Scientist: The target is a putative thioredoxin from Nitrososphaeria: MVDPVKGTVTKRTFTGKPLFIFFTTTWCTPCQIGAQNLAKYDDETGGSAFDVLIVFVDPREGDQQYVDWKGKYGRDDWYVAEGVGMATAYKVRYLDTKYVLDKDGKITWVDLNPLEYSKVKQVLARLV

The starting binder is a nanobody: QVQLVEYGGGSVQAGGYLRLSCVASGSTLDDYAVGWYRQAPGKERELVASILPGGITDYADSVKGRFTISRDNAKNTVYLQMNSLKPEDTAVYYCAARELFETNTPYWGQGTQVTVSS

Computed backbone of the complex, before any changes:
């Protein structure tokens, strides 16, 4: 996968920190709200306790839309990438699908529900 | 690397049931997306069911309500329970496993034959 600004993104990019992966489109309203909740927690923890990867799954969207999206709903230090191929290959069929990986890259949490701030804190605080 | 072996295929009459197993070795399946595929003679291989880490499942329309995919991480095994079998379910069934991020080269099992007679 490729971030338009940060370059090539692989699982190795995130080794050593917890990782929050979020499958979305630029037009998914519950996903936008969930991203804002995640950004709030990321701000409160100093912006370096975990990484975030936003995977966009609408093939009609482009790099500029991803960059604009994270400017509105996320943070500049988040990774954004086109991920139709990843979602198809990994069989992710639902928007608002979220994975949390620990610092060793092990999946510790999966959820499809709208992301509330209290849930963000519950899941990520255990991994610090 | 992970190696996959399918078990549980065989012949059964229409309306019967079978349970397929996809047993993994070399690596654990905990973080893999696992799919069951089938290929009938002269047809393309098609996805039948999938299970993600965390237990999220999905099914092809042709098998919904009849087939159930499940995962037992302690046994490093993924199952396909096939109920109410029909002659059109006759195929070689394969399991495939993909890692998160880079999944362009899935790990495939060798397949197991399922034959459903009327």
């Amino acid at each position: 996968m490729v971030d338009p600004v940060k370059g090539t993104v692989t699982k190795r990019t995130f080794t050593g920190k917890p990782l929050f992966i979020f499958f979305t489109t630029t037009w998914c309203t519950p996903c936008q709200i969930g991203a804002q909740n995640l950004a709030k927690y990321d701000d409160e923890t100093g912006g370096s306790a975990f990484d975030v990867l936003i995977v966009f799954v609408d093939p009609r969207e482009g790099d500029q839309q991803y960059v604009d999206w994270k400017g509105k709903y996320g943070r500049d230090d988040w990774y954004v990438a086109e991920g139709v191929g990843m979602a198809t290959a990994y069989k992710v069929r639902y928007l608002d699908t979220k994975y949390v990986l620990d610092k060793d890259g092990k999946i510790t949490w999966v959820d499809l529900n709208p992301l509330e701030y209290s849930k963000v804190k519950q899941v990520l605080a255990r991994l610090v | 690397q992970v190696q996959l072996v399918e078990y549980g295929g065989g012949s059964v009459q229409a309306g019967g049931y079978l349970r397929l197993s996809c047993v993994a070795s070399g690596s654990t399946l905990d973080d893999y997306a696992v799919g069951w595929y089938r290929q009938a003679p002269g047809k393309e291989r098609e996805l039948v069911a999938s299970i993600l880490p965390g237990g999220i499942t999905d099914y092809a329309d042709s098998v919904k309500g009849r087939f159930t995919i499940s995962r037992d991480n302690a046994k490093n095994t993924v199952y396909l329970q096939m109920n109410s079998l029909k002659p059109e379910d006759t195929a070689v069934y394969y399991c495939a496993a993909r890692e998160l991020f880079e999944t362009n080269t899935p790990y495939w099992g060798q397949g197991t034959q399922v034959t459903v007679s009327s």

Both are numbered sequentially, with no antibody numbering scheme. How does the nanobody sit?

Colleague: The predictions can't place it reliably on the target. Every structure and binding effect here is computed, and none is measured.

Scientist: The first candidate changes the nanobody's CDR2, with serine 50 to tyrosine and isoleucine 56 to leucine. Is it predicted to hold the target more tightly?

Colleague: Seemingly not; its predicted grip loosens. It adds an aromatic ring and reshapes a hydrophobic side chain, but its position stays uncertain and neither mutation can be singled out.

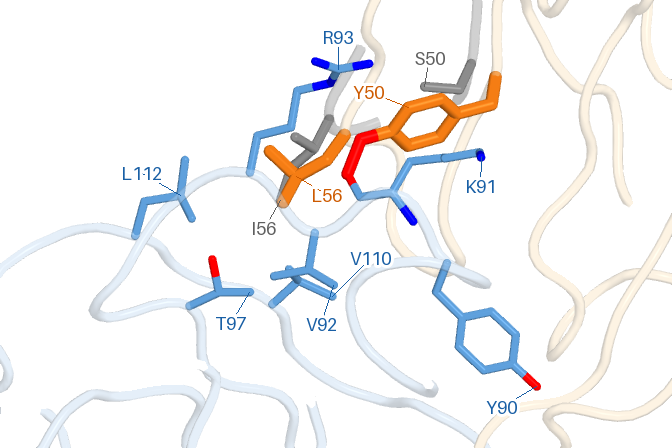
Serine 50 to tyrosine and isoleucine 56 to leucine, with old side chains gray, new ones orange, and target residues including Tyr90 and Val110 blue. Here and below, any dashes link polar atoms that lie close in one sampled model; the text goes by what most predictions agree on, which may be fewer bonds.

Scientist: Would alanine 33 to asparagine, in CDR1, make predicted binding weaker or stronger?

Colleague: Weaker, most likely. A methyl group becomes a larger, polar amide, but neither version has dependable contacts to explain the drop.

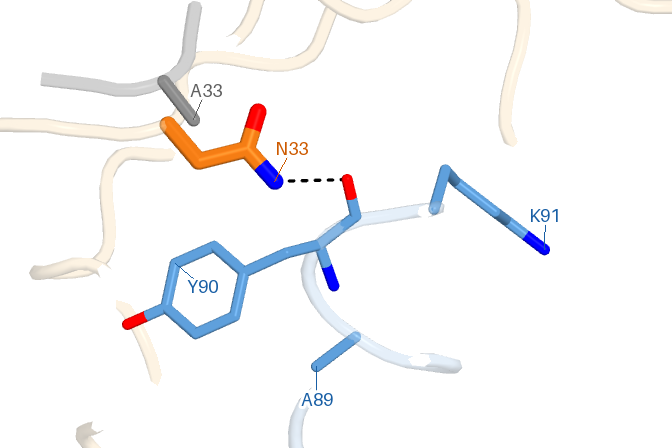
Alanine 33 to asparagine, with target Ala89, Tyr90 and Lys91.

Scientist: Is leucine 100 to alanine, in CDR3, enhancing, neutral or detrimental?

Colleague: Detrimental to predicted affinity. Removing hydrophobic bulk may matter, though without a settled pose that is a guess.

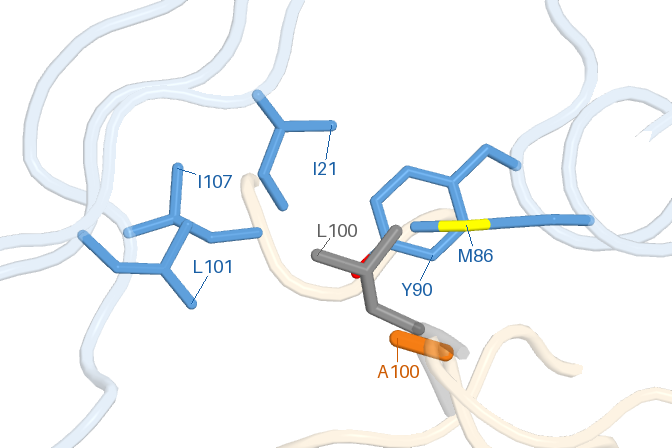
Leucine 100 to alanine, with target Ile21, Met86 and Tyr90.

Scientist: Might the glutamate 102 to glutamine candidate, also changed in CDR3, be expected to bind more poorly?

Colleague: Yes, poorer binding is expected. It removes a negative charge at similar size, but the pose is again too uncertain to say why that hurts. We stay with the starting design.

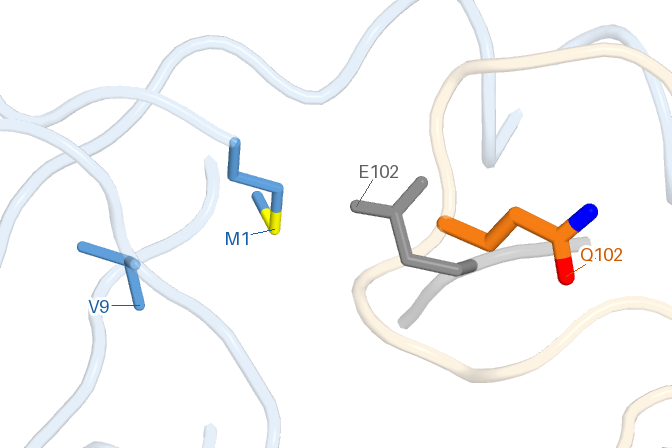
Glutamate 102 to glutamine, with target Met1 and Val9.

Scientist: Should aspartate 31 to leucine, in CDR1, be avoided?

Colleague: No, it greatly boosts predicted binding. The nanobody now takes a definite position, with its Leu31 against Ile107 in a target loop. A hydrophobic side chain plausibly suits that neighbor better than a charge that is costly to bury. This becomes the current lead.

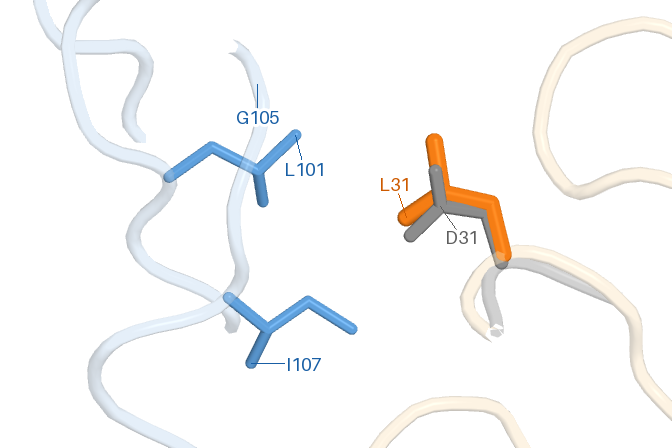
Aspartate 31 to leucine, with the binders superimposed beside target Leu101, Gly105 and Ile107.

Scientist: Do alanine 33 to proline in CDR1 and threonine 103 to proline in CDR3 together tighten the modelled grip?

Colleague: Seemingly not; the predicted grip loosens sharply, and the pose becomes uncertain. In the current lead, Ala33 rests against target Met86 and Tyr90, its backbone hydrogen-bonding to that tyrosine, while Thr103 also touches Met86. Proline restricts the backbone and lacks an amide hydrogen, so either mutation could disturb this arrangement.

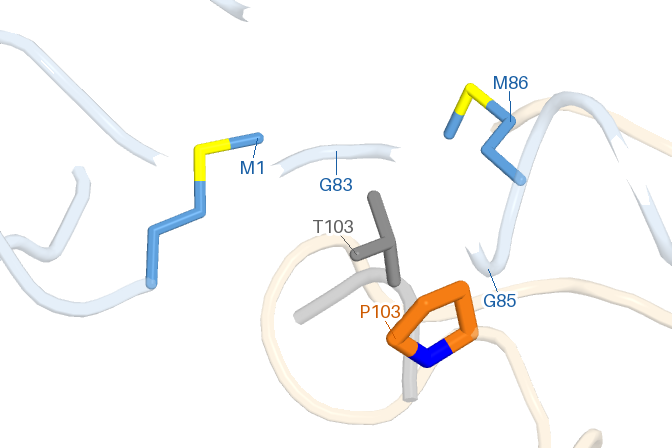
Threonine 103 to proline, with the variant overlaid on the earlier pose beside target Met1, Gly83 and Met86.

Scientist: With proline 106 to leucine, in CDR3, would computed binding be weaker or stronger than the current lead's?

Colleague: Stronger, most likely. The proline has no persistent target contact, and the leucine only grazes target Tyr90. Elsewhere, binder Thr103 gains contact with target Gly83, while binder Arg98 leaves target Ala89. The benefit may come from letting the loop resettle. This is now the current lead.

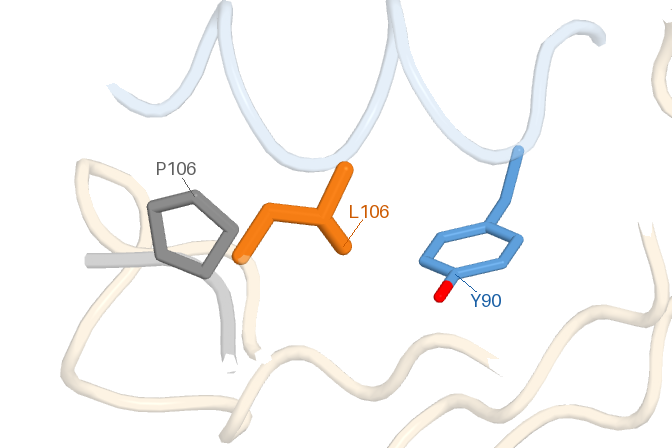
Proline 106 to leucine, with target Tyr90.

Scientist: How would you classify threonine 103 to proline alone?

Colleague: Neutral, by prediction. Both side chains meet target Met1, Gly83 and Met86. Binder Phe101 gains contact with Met1 and binder Asn104 bonds to the target's Gly85 backbone, but hydrogen bonds to target Ala89 and Tyr90 disappear. We keep threonine for now. This tolerance suggests Pro33 caused the earlier trouble, although the background differs.

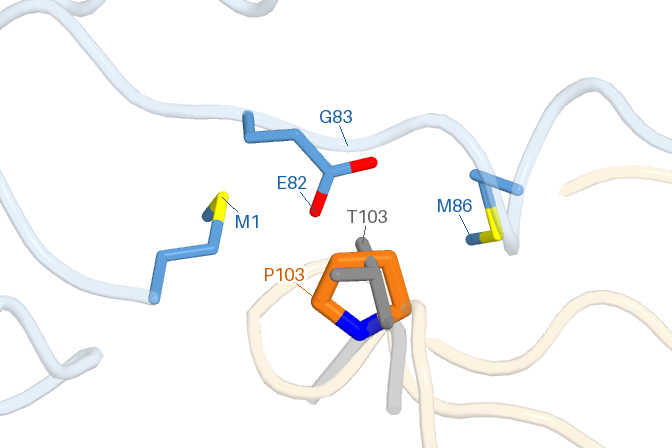
Threonine 103 to proline, with target Met1, Gly83 and Met86.

Scientist: Might glutamate 99 to aspartate, in CDR3, be expected to give poorer binding?

Colleague: Yes, poorer binding is expected. Glutamate forms a salt bridge with target Lys11, whereas aspartate merely brushes target Met86. It has the same charge but is one carbon shorter, probably too short to reach the lysine.

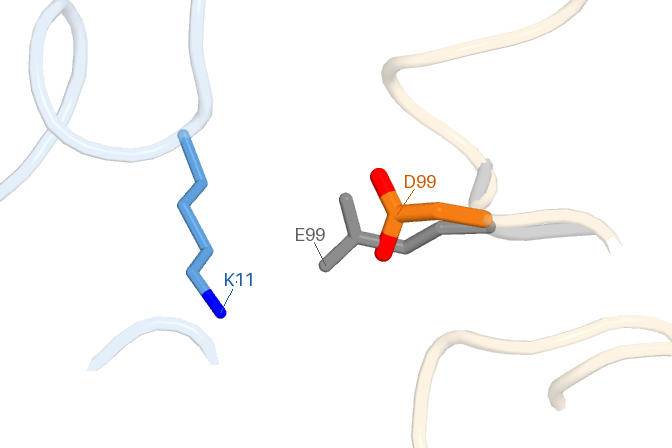
Glutamate 99 to aspartate, with target Lys11.

Scientist: Should arginine 98 to threonine, in CDR3, be avoided?

Colleague: No, it improves predicted binding. Arginine lies along target Gly85, Met86 and Tyr90, bonding to the Gly85 backbone. Threonine keeps the Met86 and Tyr90 contacts and hydrogen-bonds to Tyr90 through both side chain and backbone.

Binder Asn104 takes over the Gly85 bond, Thr103 makes a backbone bond with target Met86, and Leu106 reaches target Ala89. The smaller residue seems to let CDR3 fit this helix more closely, and we carry it forward.

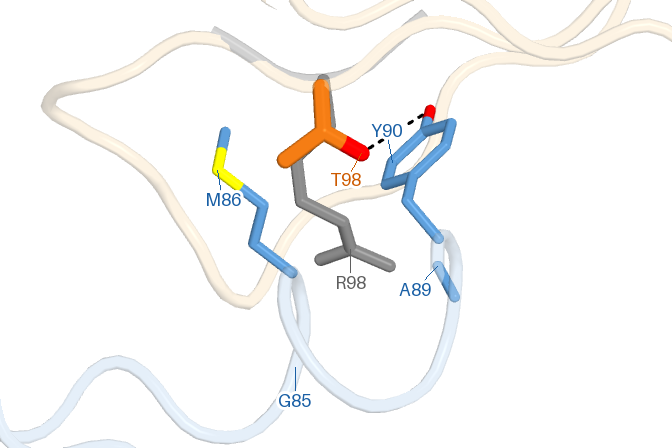
Arginine 98 to threonine, with target Gly85, Met86, Ala89 and Tyr90.

Scientist: Is the reversal in CDR1, leucine 31 to aspartate, predicted to hold on more tightly?

Colleague: Seemingly not; the predicted grip is far looser. Aspartate gains a salt bridge with target Lys11 but gives up leucine's contact with target Ile107. Hydrophobic contact is apparently worth much more here than a charge pair, so leucine stays.

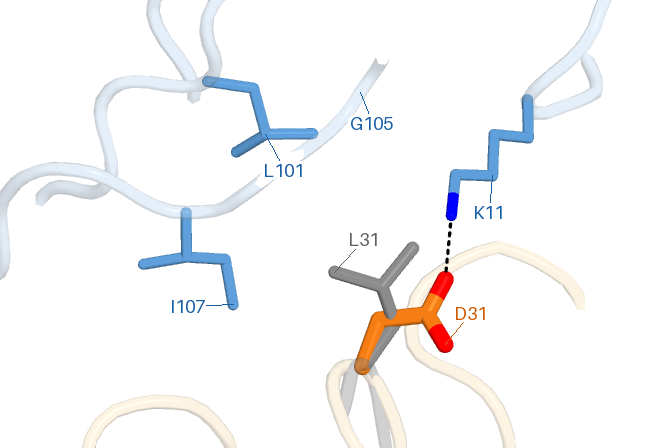
Leucine 31 to aspartate, with target Lys11 and Ile107.

Scientist: Would aspartate 58 to glutamate, in CDR2, make predicted binding weaker or stronger?

Colleague: Probably neither; roughly equal. Aspartate skims target Lys91, while the longer glutamate leans on target Val92. Binder Ala33 gains contact with target Met86, but binder Leu106 loses target Tyr90. The exchanges may cancel, and the current lead stands.

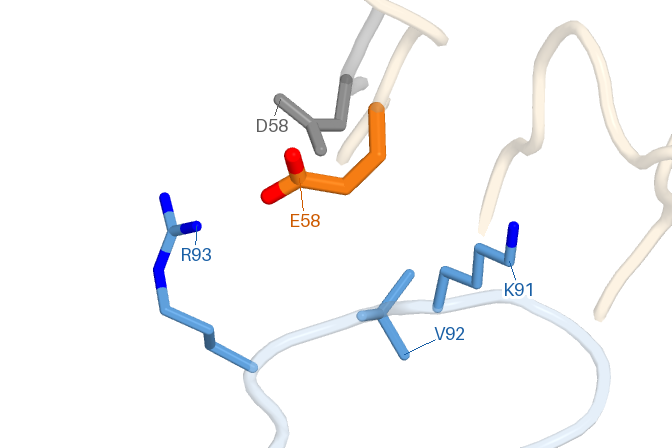
Aspartate 58 to glutamate, with target Lys91, Val92 and Arg93.

Scientist: How would you classify leucine 100 to methionine together with threonine 103 to proline, both in CDR3?

Colleague: Enhancing, by prediction. Methionine keeps leucine's contacts with target Ile21 and Tyr99 but loses Phe23. Proline retains threonine's contacts, including the backbone bond with target Met86. Binder Ala33 and Pro53 gain contact with Met86, while Ala33's bond and Leu106's contact with target Tyr90 are lost.

Flexible methionine beside a stiffer loop may fit better. Proline alone is neutral in an earlier background, but methionine is never tested alone, so the credit goes to the pair. Both enter the current lead.

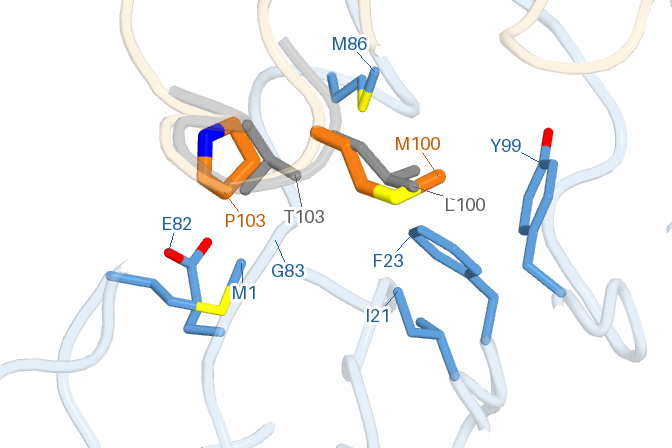
Leucine 100 to methionine and threonine 103 to proline, with target Met1, Ile21, Met86 and Tyr99.

Scientist: Might the candidate with proline 53 to alanine, in CDR2, be expected to bind more poorly?

Colleague: No; predicted binding is similar. Alanine loses target Met86 but still touches target Tyr99 and bonds to it through the backbone. Binder Ala33 trades its Met86 contact for a bond to target Tyr90, and binder Ser50 loses its own bond there. The ring seems dispensable, but with no gain we keep it.

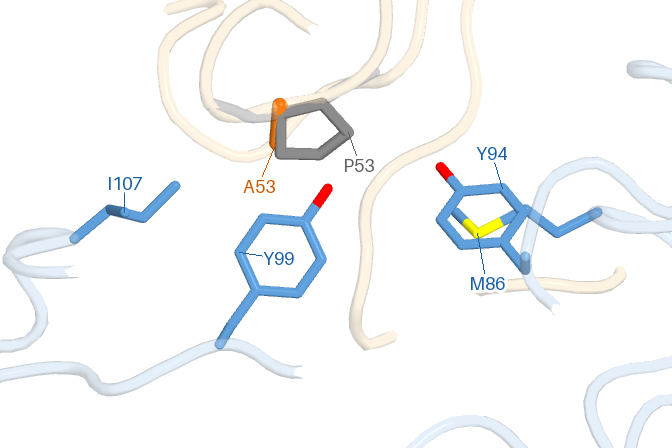
Proline 53 to alanine, with target Met86 and Tyr99.

Scientist: Should leucine 52 to methionine, in CDR2, be avoided?

Colleague: Not necessarily; it's predicted to be neutral. Both touch target Val92 and Tyr94. Methionine also reaches target Met86 and Tyr90, but binder Pro53 loses Met86, so the extra reach may just redistribute contact. Leucine stays.

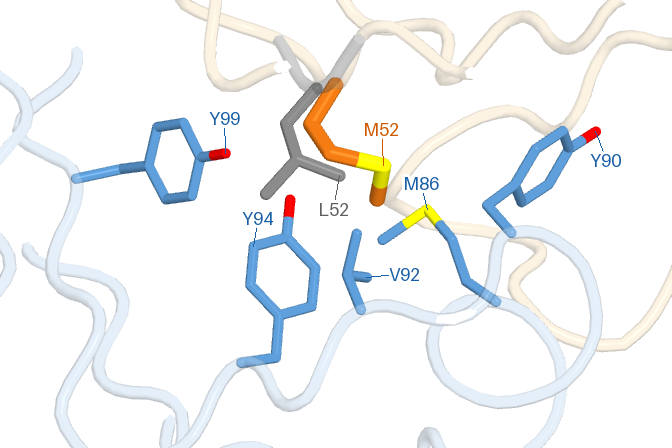
Leucine 52 to methionine, with target Met86, Tyr90, Val92 and Tyr94.

Scientist: Do glycine 35 to leucine in CDR1 and proline 103 to histidine in CDR3 tighten the modelled grip?

Colleague: Seemingly not; the predicted grip loosens. Leucine presses against target Tyr90, which glycine hardly reaches. Histidine keeps proline's neighbors but swaps the backbone bond with target Met86 for a bond to the target's Glu82 backbone. Binder Ala33 and Pro53 lose Met86, and Ser50 loses its bond to Tyr90. Added bulk may crowd the helix, though either mutation could be responsible.

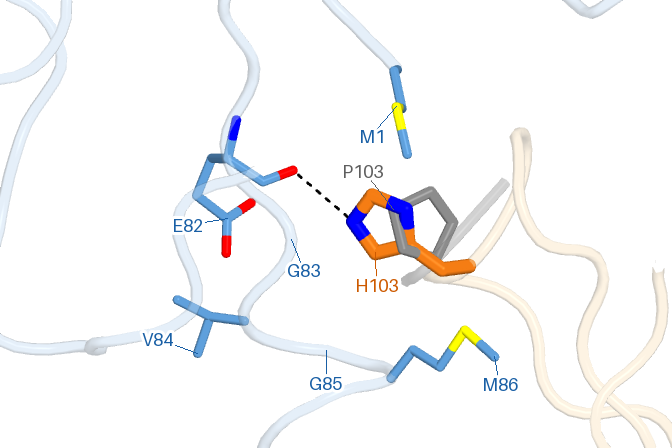
Proline 103 to histidine, with target Met1, Glu82, Gly83 and Met86.

Scientist: With asparagine 104 to leucine, in CDR3, would computed binding be weaker or stronger?

Colleague: Weaker, most likely. Asparagine hydrogen-bonds to target Glu82 and the Gly85 backbone. Leucine is similar in size, but its side chain can't make those bonds and only brushes Gly85. Bonds around target Tyr90 also reshuffle, apparently without compensating. This spot seems to need a polar group.

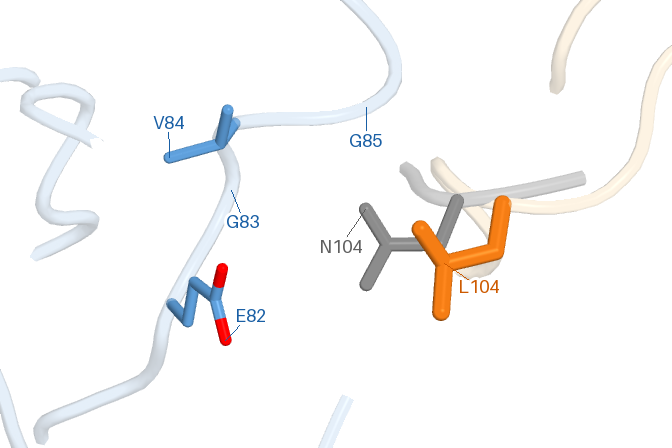
Asparagine 104 to leucine, with target Glu82 and Gly85.

Scientist: How would you classify methionine 100 to isoleucine, in CDR3?

Colleague: Neutral, by prediction. Isoleucine keeps target Tyr99 and exchanges Ile21 for Phe23 and Met86, while binder Ala33 loses Met86. This hydrophobic patch seems to accept either shape, so methionine stays.

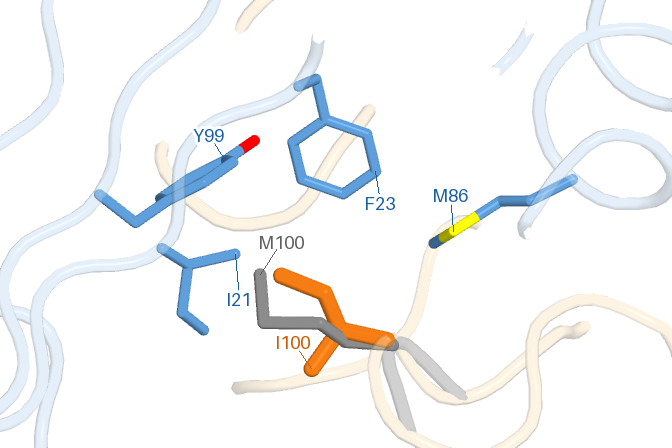
Methionine 100 to isoleucine, with target Ile21, Phe23, Met86 and Tyr99.

Scientist: Which design is best overall?

Colleague: The one carrying aspartate 31 to leucine, arginine 98 to threonine, leucine 100 to methionine, threonine 103 to proline and proline 106 to leucine. It has a confidently modelled interface and is predicted to bind far better than the start.

Its sequence is: QVQLVEYGGGSVQAGGYLRLSCVASGSTLDLYAVGWYRQAPGKERELVASILPGGITDYADSVKGRFTISRDNAKNTVYLQMNSLKPEDTAVYYCAATEMFEPNTLYWGQGTQVTVSS

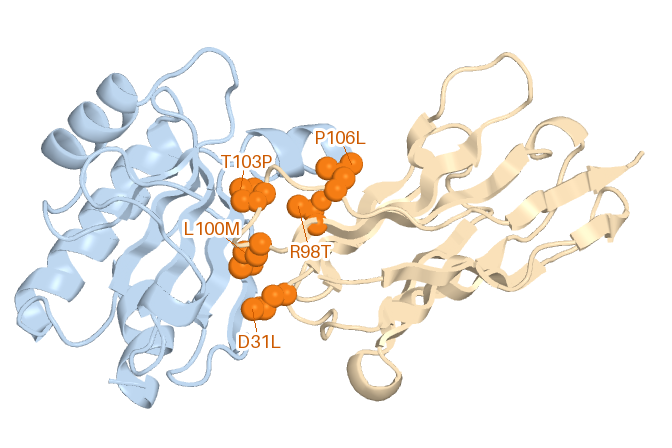
The whole final complex, with the target pale blue, the binder pale orange and side chains that differ from the start as orange spheres.

Scientist: So what does this target want from a binder?

Colleague: The predictions favor hydrophobic contact supported by well-placed hydrogen bonds. Binder Leu31 covers target Ile107, and a sizeable hydrophobic residue at binder position 100 meets target Tyr99 and its neighbors. Binder Phe101 nestles among target Phe14, Leu19, Ile21, Leu53 and Leu101, while binder Leu52 and Ile56 cover target Val92, Tyr94, Val110 and Leu112. Phe101 and Ile56 are never varied alone, so their importance is inferred from contacts.

Around the target's Met86 and Tyr90, the predictions favor compact binder residues: Ala33, hydrogen-bonding Thr98, and Pro103 when paired with Met100. Leucine is preferred to proline at 106. Binder position 104 suits a polar side chain for target Glu82 and Gly85, and position 99 does better with glutamate's reach than aspartate's.

They argue against aspartate at binder position 31, even with a salt bridge, and against leucine at 104 or the bulky Leu35 and His103 pair. More tentatively, they also disfavor replacing Ala33, shrinking position 100 to alanine, removing Glu102's charge, or combining Tyr50 with Leu56.